Scientist: The site on this Burkholderia DUF7689 domain-containing protein mixes nonpolar side chains with polar loops and exposed backbone. A binder has to cover the oily parts while replacing the hydrogen bonds that polar groups lose when water is displaced.

The target is: MTFSDDEHRAVKGLFPSLADDTFKITSPRTHDYNCIAWAAGDQGNWWWPDGMNYWPDGLPLDDSIDNFVKAFEGLGYERCDSSGLEDGYEKVVIYAESSRTKHMARQLDDGCWTSKLGNLYDIRHGQPTDVDGQHYGKSQVFLRRPKANGA

The starting minibinder, of 68 residues, is: QNELVKVEIEEVDNDTAQIAAKFEGQDEPVVLTIPKSEIIRFEEGIDFEKVKNDEDLRKRLFEFLIEA

Predicted starting complex, target first:
């Protein structure tokens, strides 16, 4: 608990748009997975198109937005128009600066979002824009896919 | 949303360090307590003493902690 207060303060210092009523740290710090893996539902790998980490076969090794879109299309996602909660669907969002991908977040069942902060924590946040800024660029490409039955 | 101006690192104990990042336009630094083992994960051949003595390494370490 005490560590959680100092850690909350640090994360809010990185992302000043985090709102007190929705922001929460939801995991210990871990280096087992990054934000891209987390968005894909993988807690055992780092995903990055750098030739050293996991990346889907047949896709290029570059950080273009389109490459990340194609990676998630391979998981059944398609582009969509908004961050809003849609019955029967789950969503992710790509953050970028100058057309280079910097981060991804995943929508939760209640319409809030979750992000893995690199080598730090999973967090819950109210909106994609809560973590927009100099570290991750701007939330700008949304993808959706049907939820699996029995979710 | 402002430029990273300065990063300091201090030893907390044998296994733990505290890294503090100051951003332009923010009153208080962002302070993280990290295990020293994160330094080895950041880059092979780098230890706490090298990071302590090199501000560019401290900035790169901080950026590594929060990267995608």
């Amino acid at each position: 608990m005490t560590f959680s207060d100092d850690e909350h303060r640090a994360v809010k210092g990185l992302f000043p748009s985090l709102a007190d009523d929705t922001f929460k740290i939801t995991s210990p710090r871990t280096h087992d997975y990054n934000c891209i893996a987390w968005a894909a539902g993988d807690q055992g790998n780092w995903w990055w198109p750098d030739g050293m980490n996991y990346w889907p076969d047949g896709l290029p090794l570059d950080d273009s937005i389109d490459n990340f879109v194609k990676a998630f299309e391979g998981l059944g996602y398609e582009r969509c128009d908004s961050s809003g909660l849609e019955d029967g669907y789950e969503k992710v969002v790509i953050y970028a600066e100058s057309s280079r991908t910097k981060h991804m977040a995943r929508q939760l069942d209640d319409g809030c979002w979750t992000s893995k902060l690199g080598n730090l924590y999973d967090i819950r946040h109210g909106q994609p824009t809560d973590v927009d800024g100099q570290h991750y660029g701007k939330s700008q490409v949304f993808l959706r896919r049907p939820k699996a039955n029995g979710a | 949303q402002n430029e990273l101006v300065k990063v300091e690192i201090e030893e907390v104990d044998n296994d733990t360090a505290q890294i503090a990042a100051k951003f332009e336009g923010q009153d208080e630094p962002v302070v993280l307590t990290i295990p020293k083992s994160e330094i080895i994960r950041f880059e092979e051949g780098i230890d706490f003493e090298k990071v302590k003595n090199d501000e560019d390494l401290r900035k790169r370490l901080f950026e590594f902690l929060i990267e995608a």

Colleague: Every structure and outcome here is predicted, and none comes from measurement. At the start, binder Phe23, Val30, Phe62 and Ile66 gather around target Leu14, while the backbone of binder Phe64 and Leu65 hydrogen-bonds to target Asn119.

Scientist: Is E38D, in the binder's first helix, likely to reinforce the interaction?

Colleague: Yes, it is predicted to, and it becomes the running best. Glu38 only grazes target His31 and Asn119, whereas Asp38 forms a salt bridge with target Arg29 and a hydrogen bond to His31. The shorter side chain seems to place the same charge better. Binder Ile66 also gains contact with target Leu120, and binder Glu67 with target Trp46.

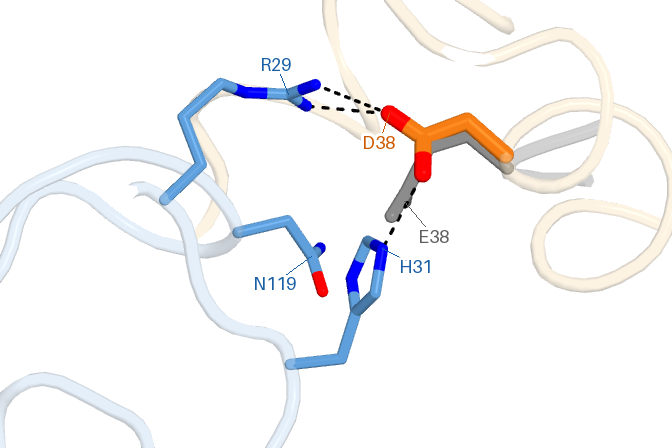
E38D is shown with the old side chain in gray, the new one in orange, and target Arg29, His31 and Asn119 in blue. Here and below, any dashes link polar atoms that lie close in one sampled model; the text goes by what most predictions agree on, which may be fewer bonds.

Scientist: How does V30Y, in the third strand, compare with the running best in affinity?

Colleague: It is predicted to fall far short. Val30 rests against Ala10, Gly13 and Leu14 on a target helix. With tyrosine, the binder cannot be placed reliably, so crowding by the large ring is only an inference. Valine stays.

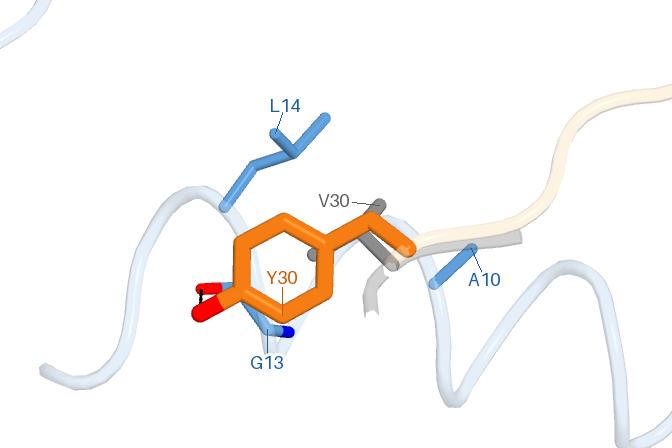
V30Y is shown with target Ala10, Gly13 and Leu14.

Scientist: Describe what F62W, in the third helix, does to binding.

Colleague: Decline, predicted to be steep, so Phe62 stays. Phenylalanine lies against target Leu14, which tryptophan hardly reaches. Binder Thr33 gains a backbone hydrogen bond to target Arg29, but binder Gln26 loses its bond to target Gly13, and binder Ile66 leaves target Leu120. The larger ring may shift the binder.

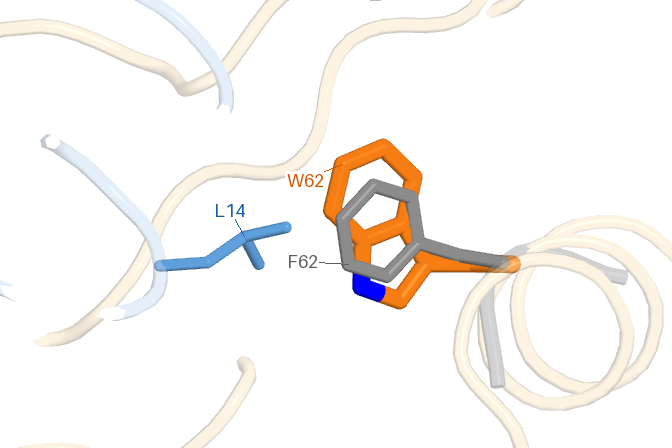
F62W is shown with target Leu14.

Scientist: Is I34V, in the third strand, likely to strengthen the interaction?

Colleague: No, it is expected to weaken it, and Ile34 stays. Both side chains touch target Arg29, but binder Ile66 and Glu67 lose contact with target Leu120 and Trp46, respectively. The cost may be indirect.

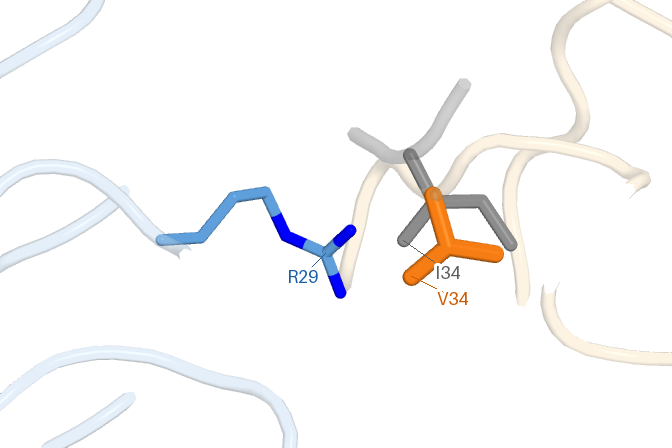
I34V is shown with target Arg29.

Scientist: How does A68N, at the binder's C-terminus, compare with the running best?

Colleague: It outperforms it in the predictions and is carried forward. Asn68 keeps alanine's contact with target Trp48, and its backbone adds hydrogen bonds to target Asn34 and the backbone of Cys35. That anchoring plausibly outweighs binder Glu67 losing its contacts with target Trp46 and Gly118.

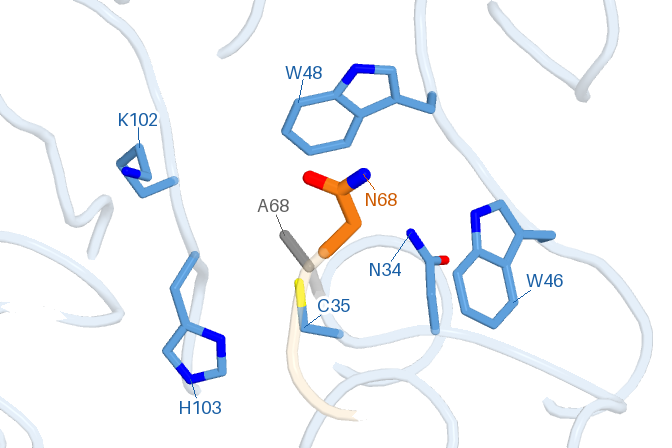
A68N is shown with target Asn34, Cys35, Trp46, Trp48, Lys102 and His103.

Scientist: What is the effect of Q1I, at the N-terminus, together with F62L?

Colleague: None to speak of, as computed, and the pair is not kept. Ile1 loses glutamine's faint contact with target Gln134, and Leu62 only brushes target Leu14. Binder Leu32 trades target Leu120 for Ala10, and binder Thr33 gains a backbone bond to target Arg29, so gains and losses may cancel.

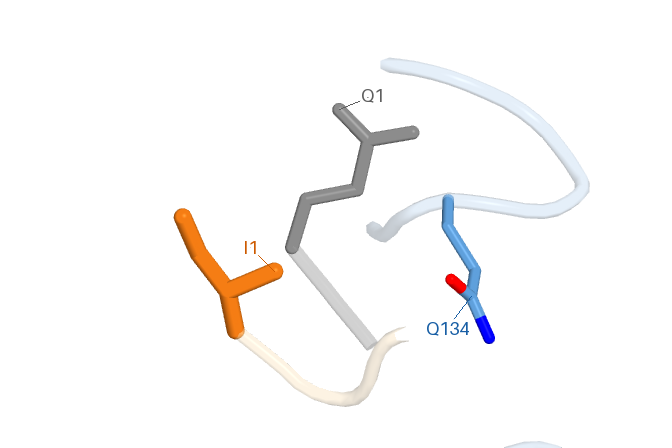
Q1I is shown with target Gln134.

Scientist: Is L32V, in the third strand, likely to reinforce binding?

Colleague: No, it is predicted to undermine it, so Leu32 stays. Leucine sits against target Leu120, while valine scarcely meets that residue or target Ala10. It is probably too short.

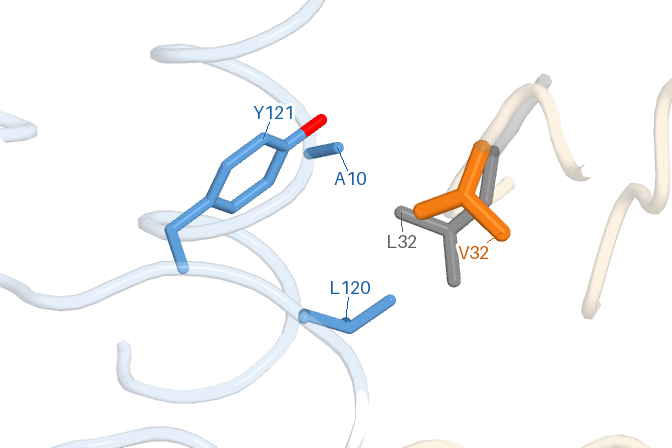
L32V is shown with target Ala10, Leu120 and Tyr121.

Scientist: And how does L32I compare with the running best?

Colleague: It matches it closely in predicted affinity, and leucine is retained. Isoleucine preserves the contact with target Leu120. Since it branches near the backbone just as valine does, reach seems to matter more here than branching.

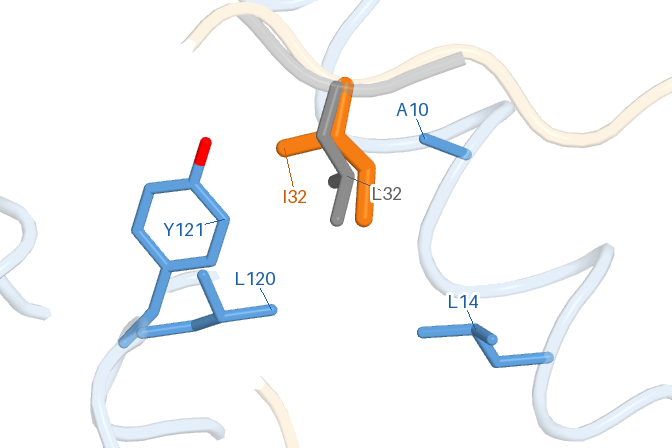
L32I is shown with target Ala10, Leu14, Leu120 and Tyr121.

Scientist: Give me a verdict on F23Y, in the second strand.

Colleague: Improvement, by prediction, and it joins the running best. Phe23 touches target Leu14, Gln134 and His135. Tyr23 lies against His135 and hydrogen-bonds to it, which suggests that the added hydroxyl suits the polar imidazole ring. Binder Ile66 also gains a backbone bond with target Gly118 and contact with target Tyr136. There are losses too, including the salt bridge from binder Asp38 to target Arg29.

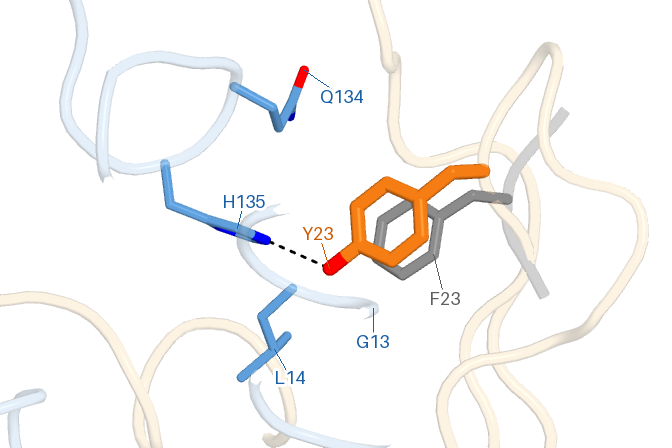
F23Y is shown with target Gly13, Leu14, Gln134 and His135.

Scientist: Is E67S, in the binder's tail, likely to reinforce the interaction?

Colleague: No, the prediction leaves it about as it is, and Glu67 stays. Serine gives up glutamate's hydrogen bond and packing with target His135. Binder Glu63 picks up a bond to that histidine, which may compensate.

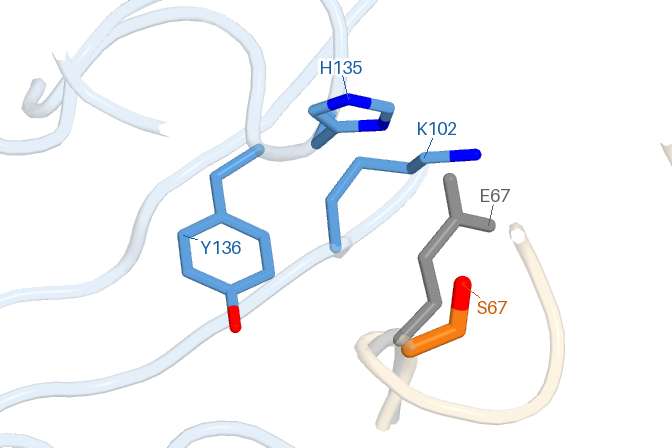
E67S is shown with target Lys102, His135 and Tyr136.

Scientist: How does a variant with E3L, in the N-terminal loop, and V30F compare?

Colleague: It falls far below the running best in predicted affinity and is dropped. Binder position 3 only skims target Gln134 either way. Phe30 keeps target Ala10 and Leu14 but loses Gly13, and the binder's C-terminal end loses bonds to target Gly118 and His135. Excess bulk at 30 would fit the tyrosine result, though this variant does not separate the mutations.

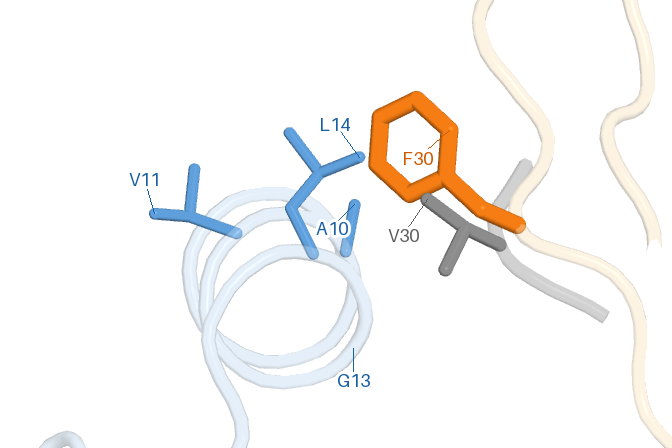
V30F is shown with target Ala10, Val11, Gly13 and Leu14.

Scientist: Sum up V30L with E67D.

Colleague: Decline, and a large one as modelled, so neither is kept. Leu30 meets the same target residues as valine, so its contacts offer no explanation. Asp67 loses the hydrogen bond to target His135, and binder Ile66 loses its backbone bond with target Gly118. Serine's tolerance at 67 casts suspicion on the larger residue at 30, but either mutation could be responsible.

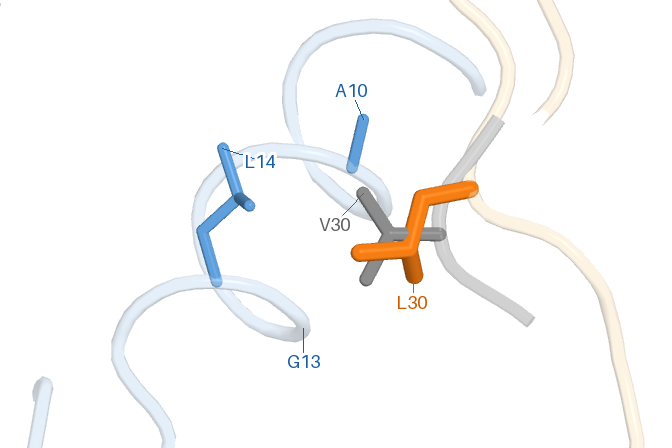
V30L is shown with target Ala10, Gly13 and Leu14.

Scientist: Are F62L and I66V, both in the third helix, likely to reinforce binding?

Colleague: Yes, they are predicted to, and both are carried forward. Leu62 keeps target His135 but lets go of Leu14. Val66 retains isoleucine's packing against target Leu14, His135 and Tyr136 and its backbone bonds to Gly118 and Tyr136, and adds target Phe15. Smaller nonpolar side chains may let the helix settle better, though neither mutation can take the credit alone.

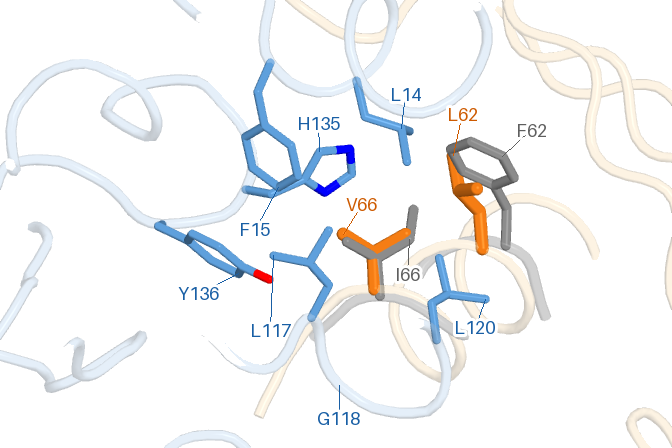
I66V and F62L are shown with target Leu14, Phe15, Gly118, His135, Tyr136 and their neighbours.

Scientist: How does L62E compare with that running best?

Colleague: It is computed to fall far short, so Leu62 stays. Glutamate lies against target Leu14 instead of His135, and binder Val66 loses both Leu14 and its bond with target Gly118. Putting a charge against a nonpolar side chain probably costs hydration with little in return.

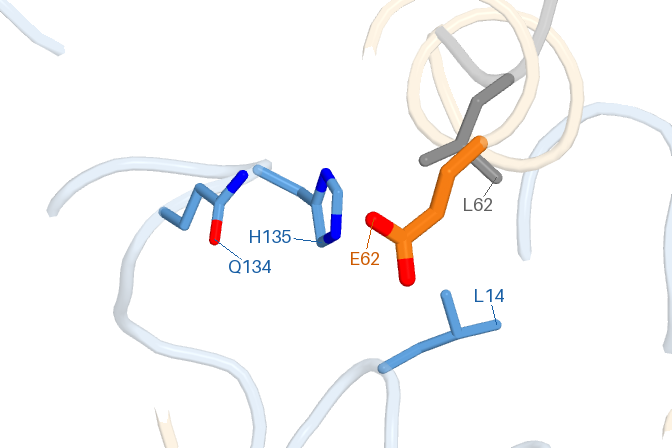
L62E is shown with target Leu14, Gln134 and His135.

Scientist: What is your word for Q26M, in a binder loop, with V66E?

Colleague: Decline, predicted to be severe, and both are discarded. Methionine cannot keep glutamine's hydrogen bond to the backbone of target Gly13. Glu66 bonds to target His135 but loses packing against Leu14, Phe15 and Tyr136, along with the Gly118 bond. Either change could do the damage.

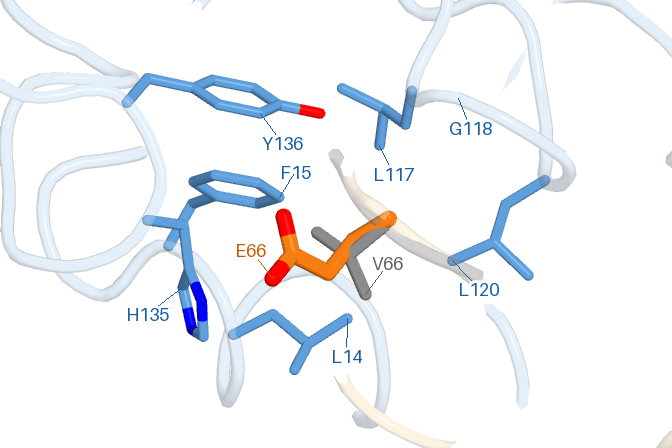
V66E is shown with target Leu14, Phe15, Gly118, His135, Tyr136 and their neighbours.

Scientist: Is E67S likely to reinforce the interaction in the present running best?

Colleague: No, predicted binding is about unchanged, and Glu67 stays. Here glutamate has a salt bridge with target Lys102 as well as its bond to His135, and serine loses both. Binder Glu63 again bonds to target His135, perhaps making up the difference.

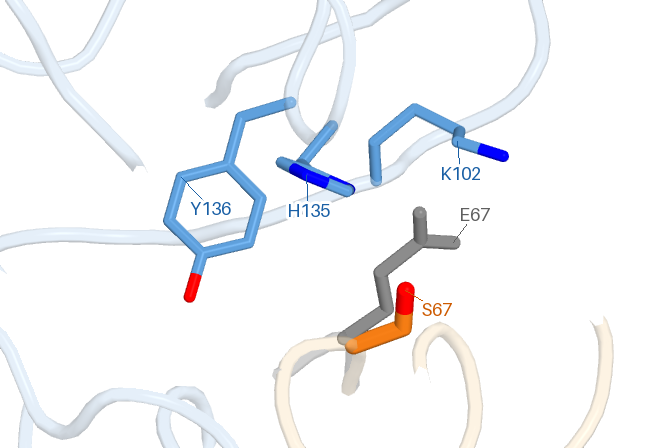
E67S is shown with target Lys102, His135 and Tyr136.

Scientist: Which design is best overall?

Colleague: The one carrying F23Y, E38D, F62L, I66V and A68N. It is predicted to bind far better than the start, and its interface is modelled with confidence.

Its sequence is: QNELVKVEIEEVDNDTAQIAAKYEGQDEPVVLTIPKSDIIRFEEGIDFEKVKNDEDLRKRLLEFLVEN

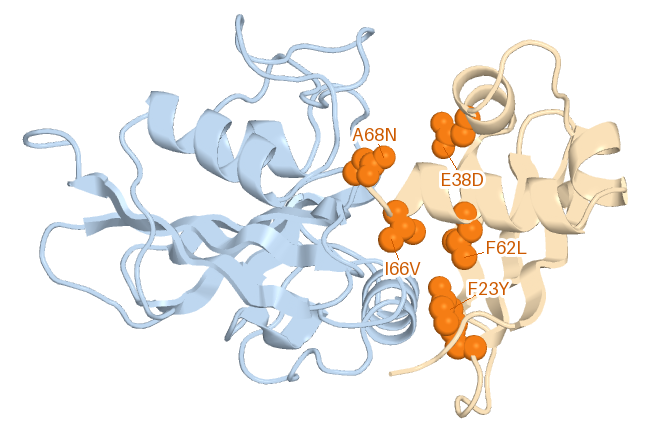
The whole final complex is shown with the target in pale blue, the binder in pale orange, and side chains that differ from the start as orange spheres.

Scientist: What does this target want from a binder?

Colleague: The predictions favor a compact nonpolar group around target Leu14 and His135, with valine at binder position 30 and leucine at 62 paired with valine at 66. They also favor leucine or isoleucine at binder 32, and isoleucine at 34.

Around that group, they favor well-placed hydrogen bonds: binder Tyr23 to target His135, and binder Asp38 to target His31. The best design also keeps binder Gln26 bonded to target Gly13, and uses the backbone of binder residues 64, 65, 66 and 68 to hold target Asn119, Gly118, Tyr136, Asn34 and Cys35. Binder position 67 accepts serine despite glutamate's attractive contacts.

They argue against shortening binder 32 or 34 to valine, and against tryptophan or glutamate at 62. Larger residues at 30 also look unfavorable, though only tyrosine appears alone, and the warning against glutamate at 66 or methionine at 26 rests on a variant that carries both.